The target was a helix-turn-helix transcriptional regulator from Sphingomonadaceae.

Target sequence: MAGRARQLIARNVRALREARRMTQEDLAGEAEVDRSYISEIENAHFSVSADLVEKLADVFGVEIYEMFHPDTAENAKHASLG

Starting antibody Fv, with heavy (HC) and light (LC) chains each numbered sequentially: VH: QVQLQESGPGLVKPSETLSLTCTVSGGSMKFILFRWGWIRQPPGKGLEWIGSINYLGNANYNPSLKSRVTISVDTSKNQFSLKMNSMTAADTAVYYCAREVELLLFLGGPRTILVVQYWGQGTLVTVSS VL: QSALTQPPSVSGAPGQRVAISCTGSSANIGAGNDVHWYQQLPRTAPKLLIYGNDQRLSGVPDRFSGSQSGTSASLVITGLQPEDEADYFCQSLDSSGTVIVFGTGTKVTVL

This is the structural model for those sequences.
Amino acid sequence: MAGRARQLIARNVRALREARRMTQEDLAGEAEVDRSYISEIENAHFSVSADLVEKLADVFGVEIYEMFHPDTAENAKHASLG
Amino acid sequence: QVQLQESGPGLVKPSETLSLTCTVSGGSMKFILFRWGWIRQPPGKGLEWIGSINYLGNANYNPSLKSRVTISVDTSKNQFSLKMNSMTAADTAVYYCAREVELLLFLGGPRTILVVQYWGQGTLVTVSS
Amino acid sequence: QSALTQPPSVSGAPGQRVAISCTGSSANIGAGNDVHWYQQLPRTAPKLLIYGNDQRLSGVPDRFSGSQSGTSASLVITGLQPEDEADYFCQSLDSSGTVIVFGTGTKVTVL
């Protein structure tokens, strides 16, 4: 089973991306990574480097520690304007 | 759903300081994309933004009011506050606390959105002797 | 910071179309800042109606539409209903992008 950090990152990345109305391809472009890598991250299929977590936080405009926070996915949904 | 409740005196004497508190319930204040703001509306008139603050303490103010306004946040109490010095009759208004959302939305490309998502019910503050 | 200019009032019969203008300058809308719209029903707080020039919040009827061009924006209500009688405010940002600027407000009256 994927560890807790990997599951939190997966959930938070998906929620933050959706709140900003980005496709996985949009996020991959902004983060300068392959689209399949975003898909693997969101499915918790592998460990994400600290440098990539920082890059994703910068793309989302959130603090680095918020990428690991258990509340971030729910907060991102509440920040969504529908 | 997040709920916002203003509290404070409804009557302030001229030249004195207004002090209002907003209590946040039904949601967390600790997210960088939320801002906690104050907006006022004189009776029968339009809306004037006073300022906002994020949970880390970074505040932005309406330049026309900045010299006499302080906004602060206390996440341990789920509260944020407004202090406005040197009140005059022109400051009589309904005061709203609010949650603002600052997002870089991707609508055909990145675009910055800063909107007032939720409002309190407002509290009337009258400046009179 | 200068308010965005709106007509003080507009009116229409049920079923008609009304339009509310929001006029800014190069210091706000013309600096590339989107326009958002709020509805304030009598004796209530405002609520967000449209953001990002033309994006309706969930639950907002499609008879409400927004647009932006140059330094101005417009809110159009088609098929006007009695419950649409309210004050409407536009909102943008100043040139710094950190200061919220509201319009002067428009009272919509349903005849």
């Amino acid at each position: 089973m994927a560890g807790r950090a990997r599951q939190l990152i997966a959930r938070n990345v998906r929620a933050l991306r959706e709140a900003r109305r980005m496709t996985q391809e949009d996020l991959a472009g902004e983060a300068e990574v392959d689209r399949s890598y975003i898909s693997e991250i969101e499915n918790a299929h592998f460990s994400v480097s600290a440098d990539l977590v920082e890059k994703l936080a910068d793309v989302f405009g959130v603090e680095i520690y918020e990428m690991f926070h258990p509340d971030t996915a729910e907060n991102a949904k509440h920040a969504s304007l529908g | 759903q997040v709920q916002l409740q203003e509290s404070g005196p409804g009557l302030v004497k001229p030249s004195e300081t207004l002090s209002l508190t907003c209590t946040v319930s039904g949601g967390s204040m600790k997210f960088i994309l939320f801002r906690w703001g104050w907006i006022r509306q004189p009776p029968g008139k339009g809306l004037e933004w006073i300022g906002s603050i994020n949970y880390l303490g970074n505040a932005n103010y309406n330049p026309s009011l900045k010299s006499r306004v302080t906004i602060s946040v206390d996440t341990s109490k789920n509260q944020f506050s407004l202090k406005m010095n040197s009140m005059t009759a022109a400051d009589t208004a309904v005061y709203y606390c609010a949650r603002e959302v600052e997002l870089l939305l991707f609508l055909g490309g990145p675009r910055t959105i800063l909107v007032v998502q939720y409002w309190g019910q407002g509290t009337l503050v009258t400046v009179s002797s | 910071q200068s308010a965005l200019t709106q007509p003080p009032s507009v009116s229409g019969a049920p079923g008609q179309r009304v339009a509310i203008s929001c006029t800014g300058s190069s210091a706000n809308i013309g600096a590339g800042n989107d326009v958002h719209w709020y509805q304030q029903l009598p004796r209530t707080a405002p609520k967000l109606l449209i953001y990002g020039n033309d994006q309706r919040l969930s639950g907002v009827p499609d008879r409400f539409s927004g647009s932006q061009s140059g330094t101005s924006a417009s809110l159009v209500i088609t098929g006007l209903q009695p419950e649409d009688e309210a004050d409407y405010f536009c909102q943008s940002l100043d040139s710094s992008g950190t200061v919220i600027v509201f319009g002067t407000g428009t009272k919509v009256t349903v005849l």

All structures and outcomes were computed, not measured by experiment.

## Variant 1: HC 28, 55 and 106

HC p.Ser28Phe, p.Tyr55His and p.Phe106Asp — predicted call: far worse than the starting design, which remained the running best. HC Phe106 had rested against target Met22, Asp26 and Glu30; aspartate lost that packing and put a negative charge near target Asp26. HC His55 kept a hydrogen bond to target Tyr65 but not Glu66. Together, these costs probably outweighed the closer contact of HC Phe28 with target Asn75.

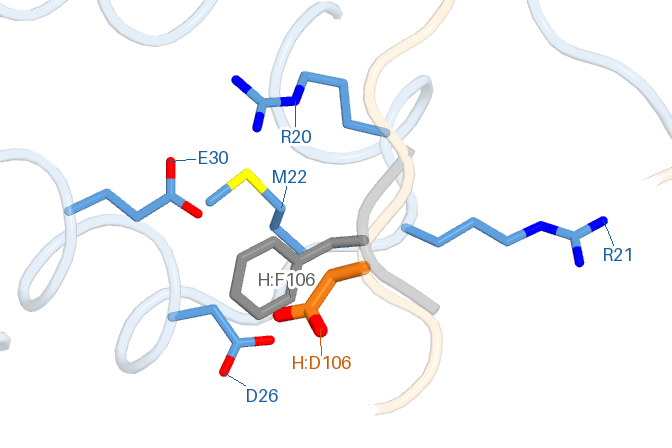
HC p.Phe106Asp near target Met22, Asp26 and Glu30, with the old side chain gray, the new one orange and target residues blue. These views use one predicted model apiece and draw its polar contacts as dashes; the discussion ignores those that don't recur across predictions.

## Variant 2: HC 106 and LC 55

In silico, HC p.Phe106Arg with LC p.Gln55Lys lowered affinity. HC Arg106 formed a salt bridge with target Glu30 but lost the backbone hydrogen bond to target Arg20. LC Lys55 replaced a hydrogen bond to target Arg21 with a potentially repulsive contact between positive side chains. Neither change was kept.

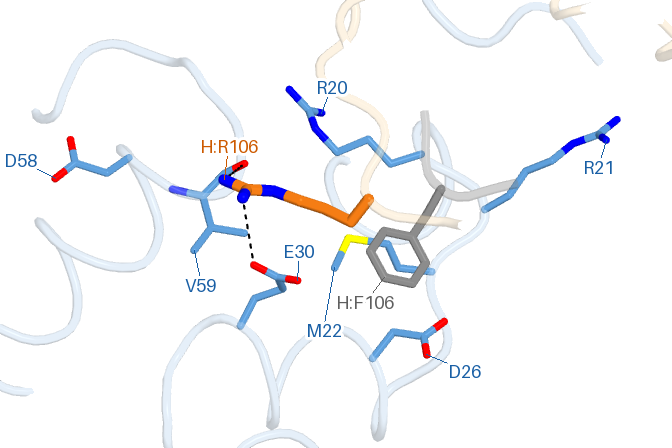
HC p.Phe106Arg near target Arg20, Met22 and Glu30.

## Variant 3: HC 104

Per the model, HC p.Leu104Pro probably enhanced recognition of the target, giving a new running best. Proline gave up leucine's packing against target Arg20 but kept the backbone hydrogen bond. Its neighbors rearranged: HC Leu103 reached target Leu81, HC Leu105 moved from target Arg20 to Glu30 and Val59, and HC Phe106 lost its backbone bond to target Arg20. Proline restricts the backbone and may have favored a better-fitting CDR-H3 loop.

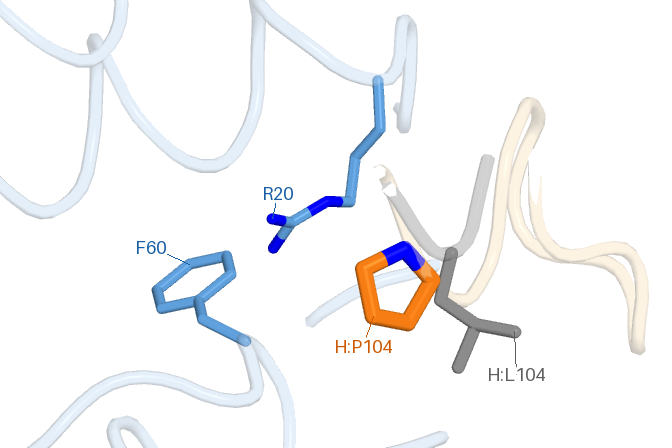
HC p.Leu104Pro near target Arg20 and Phe60.

## Variant 4: HC 105 and LC 57

HC p.Leu105Phe with LC p.Leu57Pro brought a predicted gain in complex formation, and both were carried forward. The larger HC Phe105 retained target Glu30 and Val59 and also reached Met22, while HC Leu103 picked up target Ala19. LC 57 only grazed the target's C-terminus before and after. The aromatic ring seemed the likelier contributor, though neither change was tested alone.

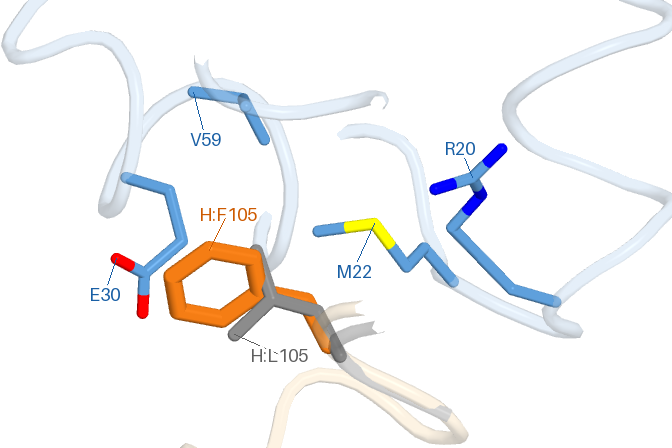
HC p.Leu105Phe near target Met22, Glu30 and Val59.

## Variant 5: HC 33 and 105

Against the target, HC p.Leu33Tyr with p.Phe105Tyr made for a worse predicted binder and was dropped. HC Tyr33 extended beyond target Val62 to Leu16, Arg20 and Ala79, hydrogen-bonding to Arg20 and the Phe60 backbone. HC Tyr105, however, left the patch formed by target Met22, Glu30 and Val59. Its hydroxyl may have suited that patch poorly, or HC Tyr33 may have displaced the loop.

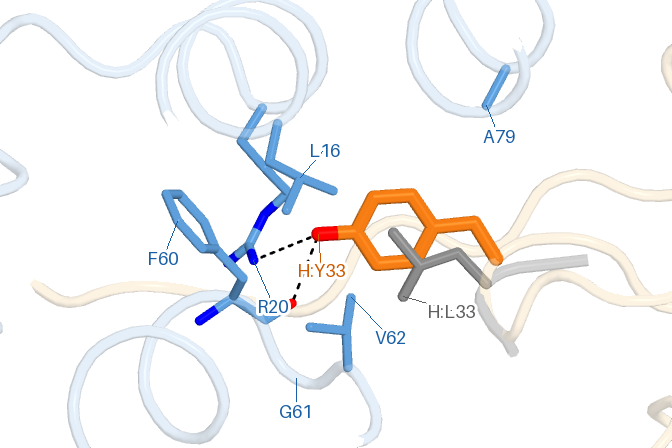
HC p.Leu33Tyr near target Leu16, Arg20, Phe60 and Val62.

## Variant 6: HC 106

HC p.Phe106Tyr — predicted call: no real difference. Both rings lay against target Arg20 and Arg21, suggesting that the hydroxyl was tolerated but added little. The running best stood.

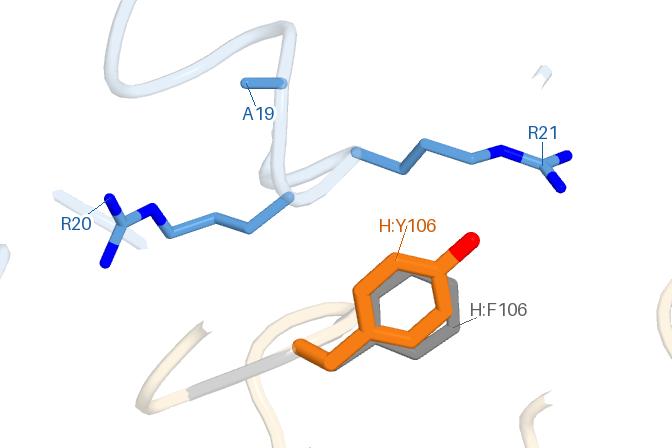
HC p.Phe106Tyr near target Arg20 and Arg21.

## Variant 7: HC 110

In silico, HC p.Pro110Arg reduced affinity and was not kept. Proline had made no stable target contact, whereas arginine formed a salt bridge with target Glu30. HC Leu103 lost target Ala19, but that had also happened in neutral variant 6. The new charge pair may not have repaid the loss of proline's rigidity.

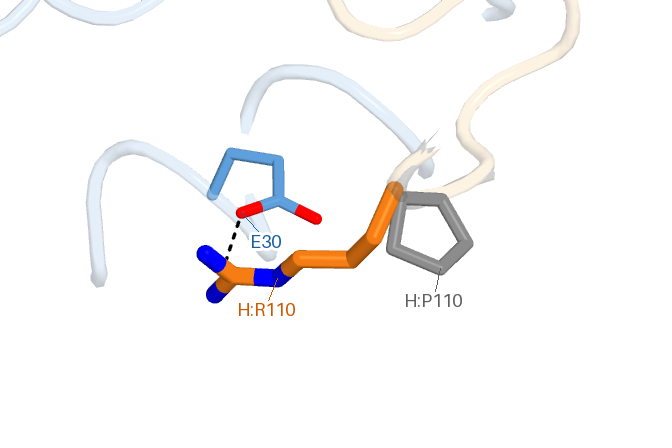
HC p.Pro110Arg near target Glu30.

## Variant 8: HC 104

Per the model, HC p.Pro104Trp probably impaired recognition severely. Proline's backbone hydrogen bond to target Arg20 and packing against Phe60 gave way to glancing contacts. HC Leu103 also slipped off target Ala19 and Leu81, and HC Phe105 off target Met22. The bulky indole apparently reshaped the loop, and proline stayed in the running best.

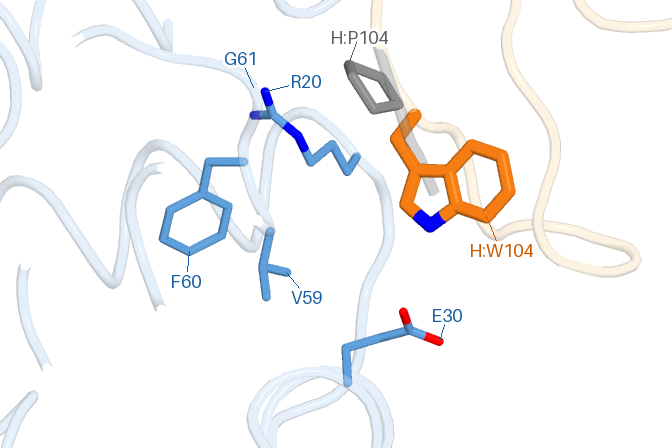
HC p.Pro104Trp near target Arg20, Val59 and Phe60.

## Variant 9: HC 31 and 55

For HC p.Phe31Gln with p.Tyr55His, the computed consequence was a large loss in complex formation. HC Phe31 had nestled against target Leu16, Asn75 and Ala76, and HC Tyr55 had hydrogen-bonded to target Tyr65. The discarded variant could not be placed reliably on the target, so its new contacts were unknown.

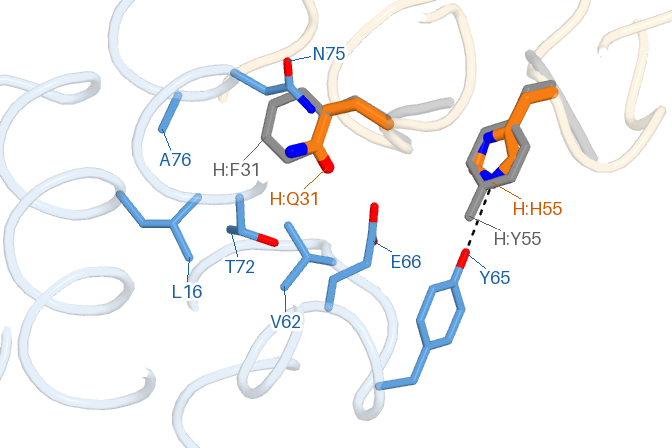
HC p.Phe31Gln and p.Tyr55His with target Leu16, Tyr65, Asn75 and Ala76.

## Variant 10: HC 107

Against the target, HC p.Leu107Gly made for an essentially unchanged binder in the prediction. Glycine lost leucine's contact with target Arg21 but preserved the backbone hydrogen bond to Arg20, suggesting that the side chain was dispensable. The running best kept leucine.

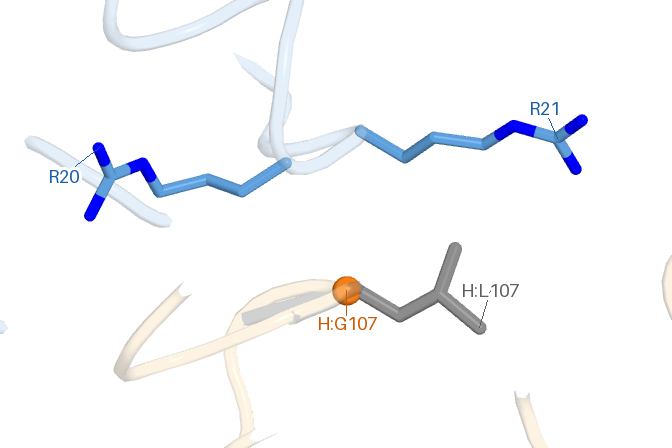
HC p.Leu107Gly near target Arg20 and Arg21.

## Variant 11: LC 56

LC p.Arg56Glu — predicted call: about the same. Either residue merely brushed target Gly82, probably leaving the charge reversal too peripheral to matter. It was not adopted.

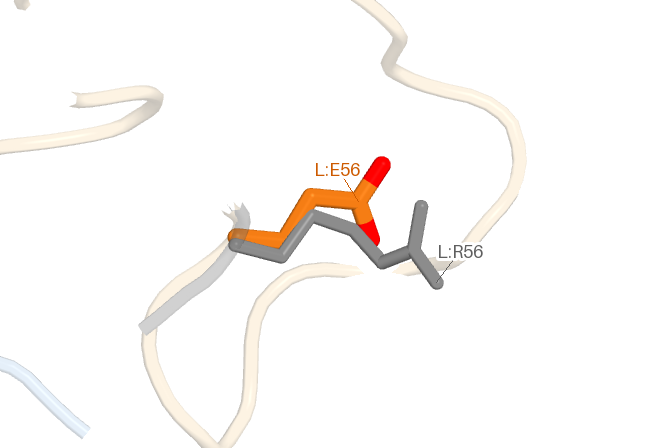
LC p.Arg56Glu, with no target residue near enough to draw.

## Variant 12: HC 30, 106 and 110

In silico, HC p.Lys30Arg, p.Phe106Tyr and p.Pro110Arg sharply lowered affinity and were set aside. HC 30 stayed at the fringe of target Glu66 and Asn75, HC Tyr106 added a hydrogen bond to target Arg21, and HC Arg110 again paired with target Glu30. That last change had been unfavorable alone, but the contacts did not explain so large a drop.

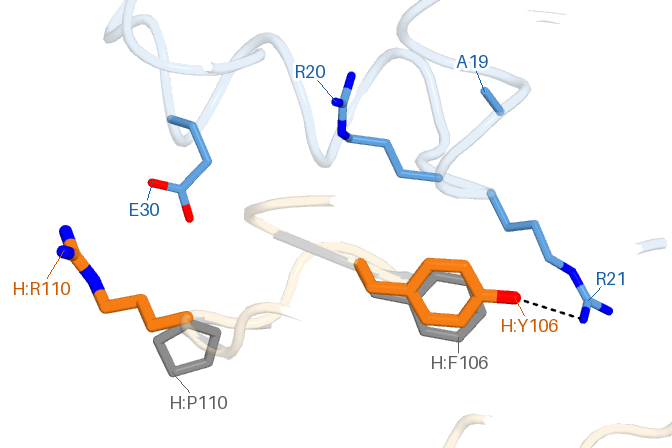
HC p.Phe106Tyr and p.Pro110Arg near target Arg20, Arg21 and Glu30.

## Variant 13: HC 106 and 108, LC 57

Per the model, HC p.Phe106Tyr and p.Gly108Asp with LC p.Pro57Leu probably weakened recognition greatly, and none was retained. HC Gly108 had skimmed target Met22, Asp26 and Glu30; aspartate made no lasting contact, perhaps repelled by the two acids. HC Tyr106 shifted onto that patch, and HC Phe105 lost target Met22. LC 57 remained marginal.

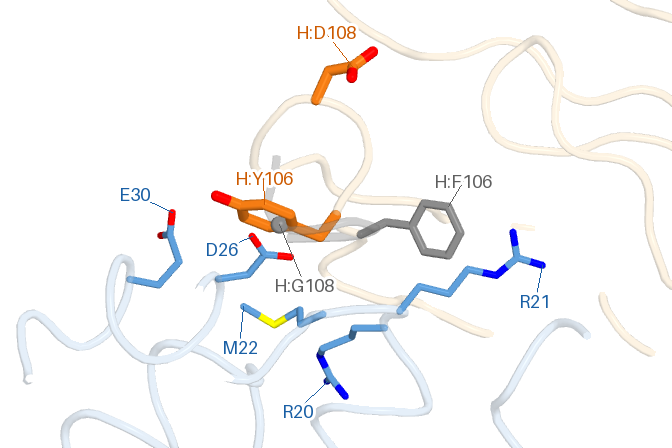
HC p.Phe106Tyr and p.Gly108Asp near target Met22, Asp26 and Glu30.

## Variant 14: HC 106 and 115, LC 51

HC p.Phe106Asp and p.Val115Leu with LC p.Tyr51Gln brought a large predicted loss in complex formation and were rejected. HC Phe106 had contacted target Arg20 and Arg21, HC Val115 target Leu81, and LC Tyr51 target Arg21, Leu81 and Gly82. No dependable binding geometry emerged, so removal of the two aromatic rings was only a plausible cause.

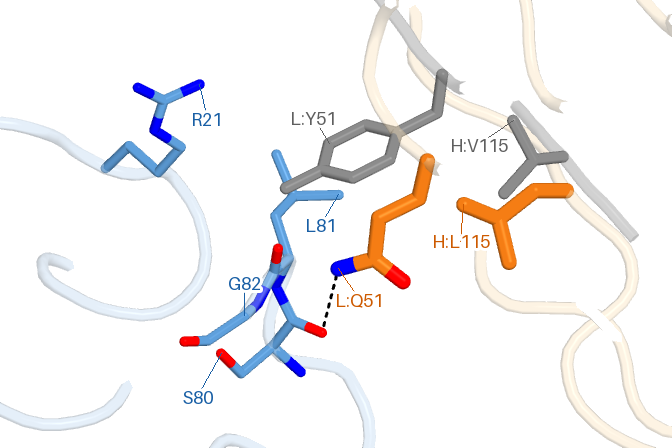
LC p.Tyr51Gln and HC p.Val115Leu with target Arg21, Leu81 and Gly82.

## Variant 15: HC 102, 106 and 107

Against the target, HC p.Glu102Val, p.Phe106Tyr and p.Leu107Gly made for a better predicted binder, which became the running best. HC Tyr106 kept its packing and hydrogen-bonded to target Arg21, while HC Gly107 held the backbone bond to target Arg20. Each had been neutral alone, pointing to HC Val102 or to the combination. Neither residue at HC 102 engaged the target steadily, so any contribution was presumably indirect.

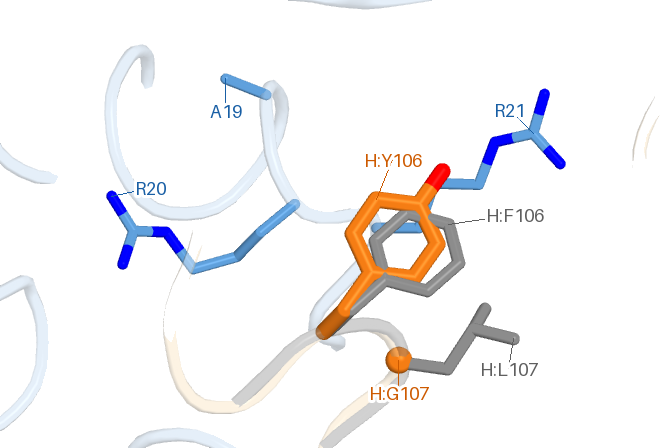
HC p.Phe106Tyr and p.Leu107Gly near target Arg20 and Arg21.

## Variant 16: HC 103, 105 and 107

HC p.Leu103Phe, p.Phe105Leu and p.Gly107Gln — predicted call: far worse, and not carried forward. HC Phe103 gained target Ala19 and Arg20, but HC Leu105 let go of target Met22, Glu30 and Val59. HC Gln107 bonded to the backbone of target Arg21 instead of Arg20, and HC Pro104 also lost its bond to target Arg20. The loop seemed to have lost several anchors at once.

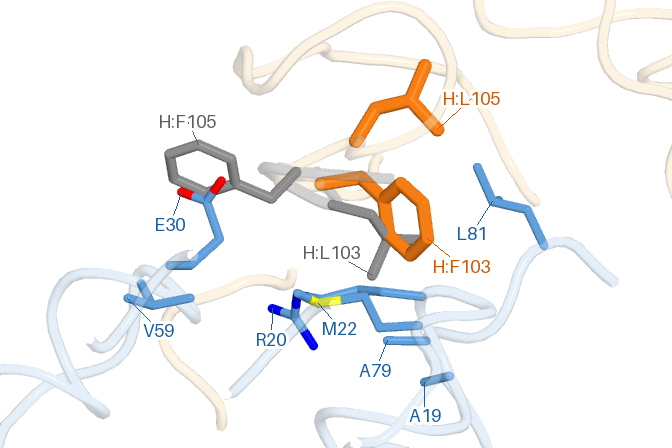
HC p.Leu103Phe and p.Phe105Leu near target Arg20, Met22, Val59 and Leu81.

## Variant 17: LC 51

In silico, LC p.Tyr51Lys greatly lowered affinity, leaving the running best in place. At this framework position, lysine still contacted target Leu81 and bonded to the Ser80 and Leu81 backbone, but lost tyrosine's hydrogen bonds to target Arg21 and Gly82. HC Arg99 also released target His78, and HC Phe105 target Met22 and Glu30. Tyrosine may have helped orient the whole complex.

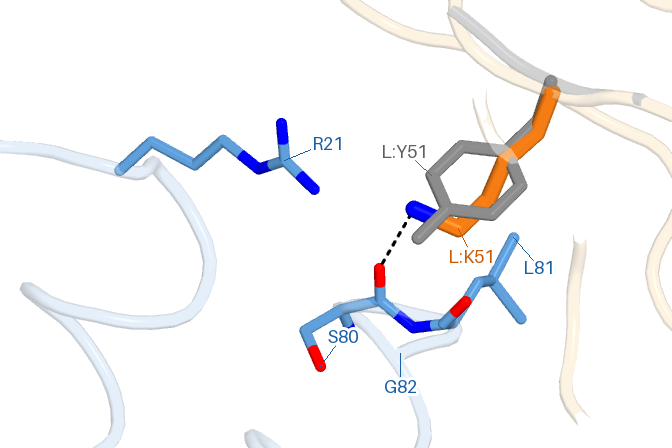
LC p.Tyr51Lys near target Arg21, Ser80, Leu81 and Gly82, with the old binder laid onto the new pose.

## Overall design and target preferences

Variant 15 was the overall best, predicted to be far better than the start. It carried HC p.Glu102Val, p.Leu104Pro, p.Leu105Phe, p.Phe106Tyr and p.Leu107Gly, plus LC p.Leu57Pro.

Final sequence: VH: QVQLQESGPGLVKPSETLSLTCTVSGGSMKFILFRWGWIRQPPGKGLEWIGSINYLGNANYNPSLKSRVTISVDTSKNQFSLKMNSMTAADTAVYYCAREVVLPFYGGGPRTILVVQYWGQGTLVTVSS VL: QSALTQPPSVSGAPGQRVAISCTGSSANIGAGNDVHWYQQLPRTAPKLLIYGNDQRPSGVPDRFSGSQSGTSASLVITGLQPEDEADYFCQSLDSSGTVIVFGTGTKVTVL

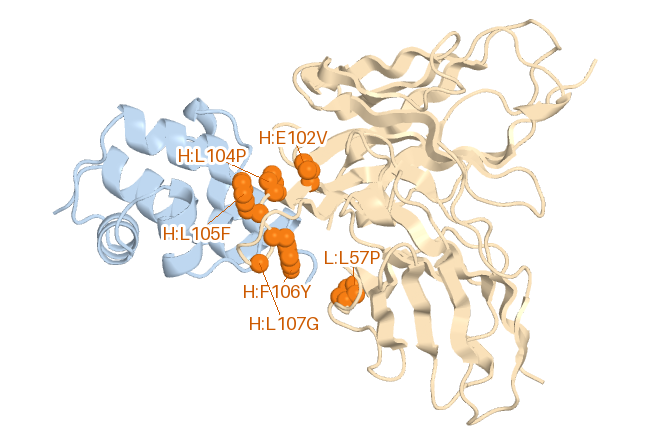
The final complex, with the target pale blue, the binder pale orange and changed side chains as orange spheres.

The predictions favored a CDR-H3 with proline at HC 104, phenylalanine at HC 105 against target Met22, Glu30 and Val59, and an aromatic ring at HC 106 against target Arg20 and Arg21. Backbone hydrogen bonds from HC 104 and 107 held target Arg20, with glycine sufficient at HC 107. They also favored LC Tyr51 bridging target Arg21 and the C-terminus. Less directly, they supported keeping HC Phe31 against target Leu16, Asn75 and Ala76, and HC Tyr55 bonded to target Tyr65 and Glu66.

They disfavored HC Trp104, HC Arg110 and LC Lys51 individually and, within combinations, aspartate at HC 106 or 108 near target Asp26 and Glu30. Preserving loop shape and aromatic packing fared better in the model than adding salt bridges to target Glu30.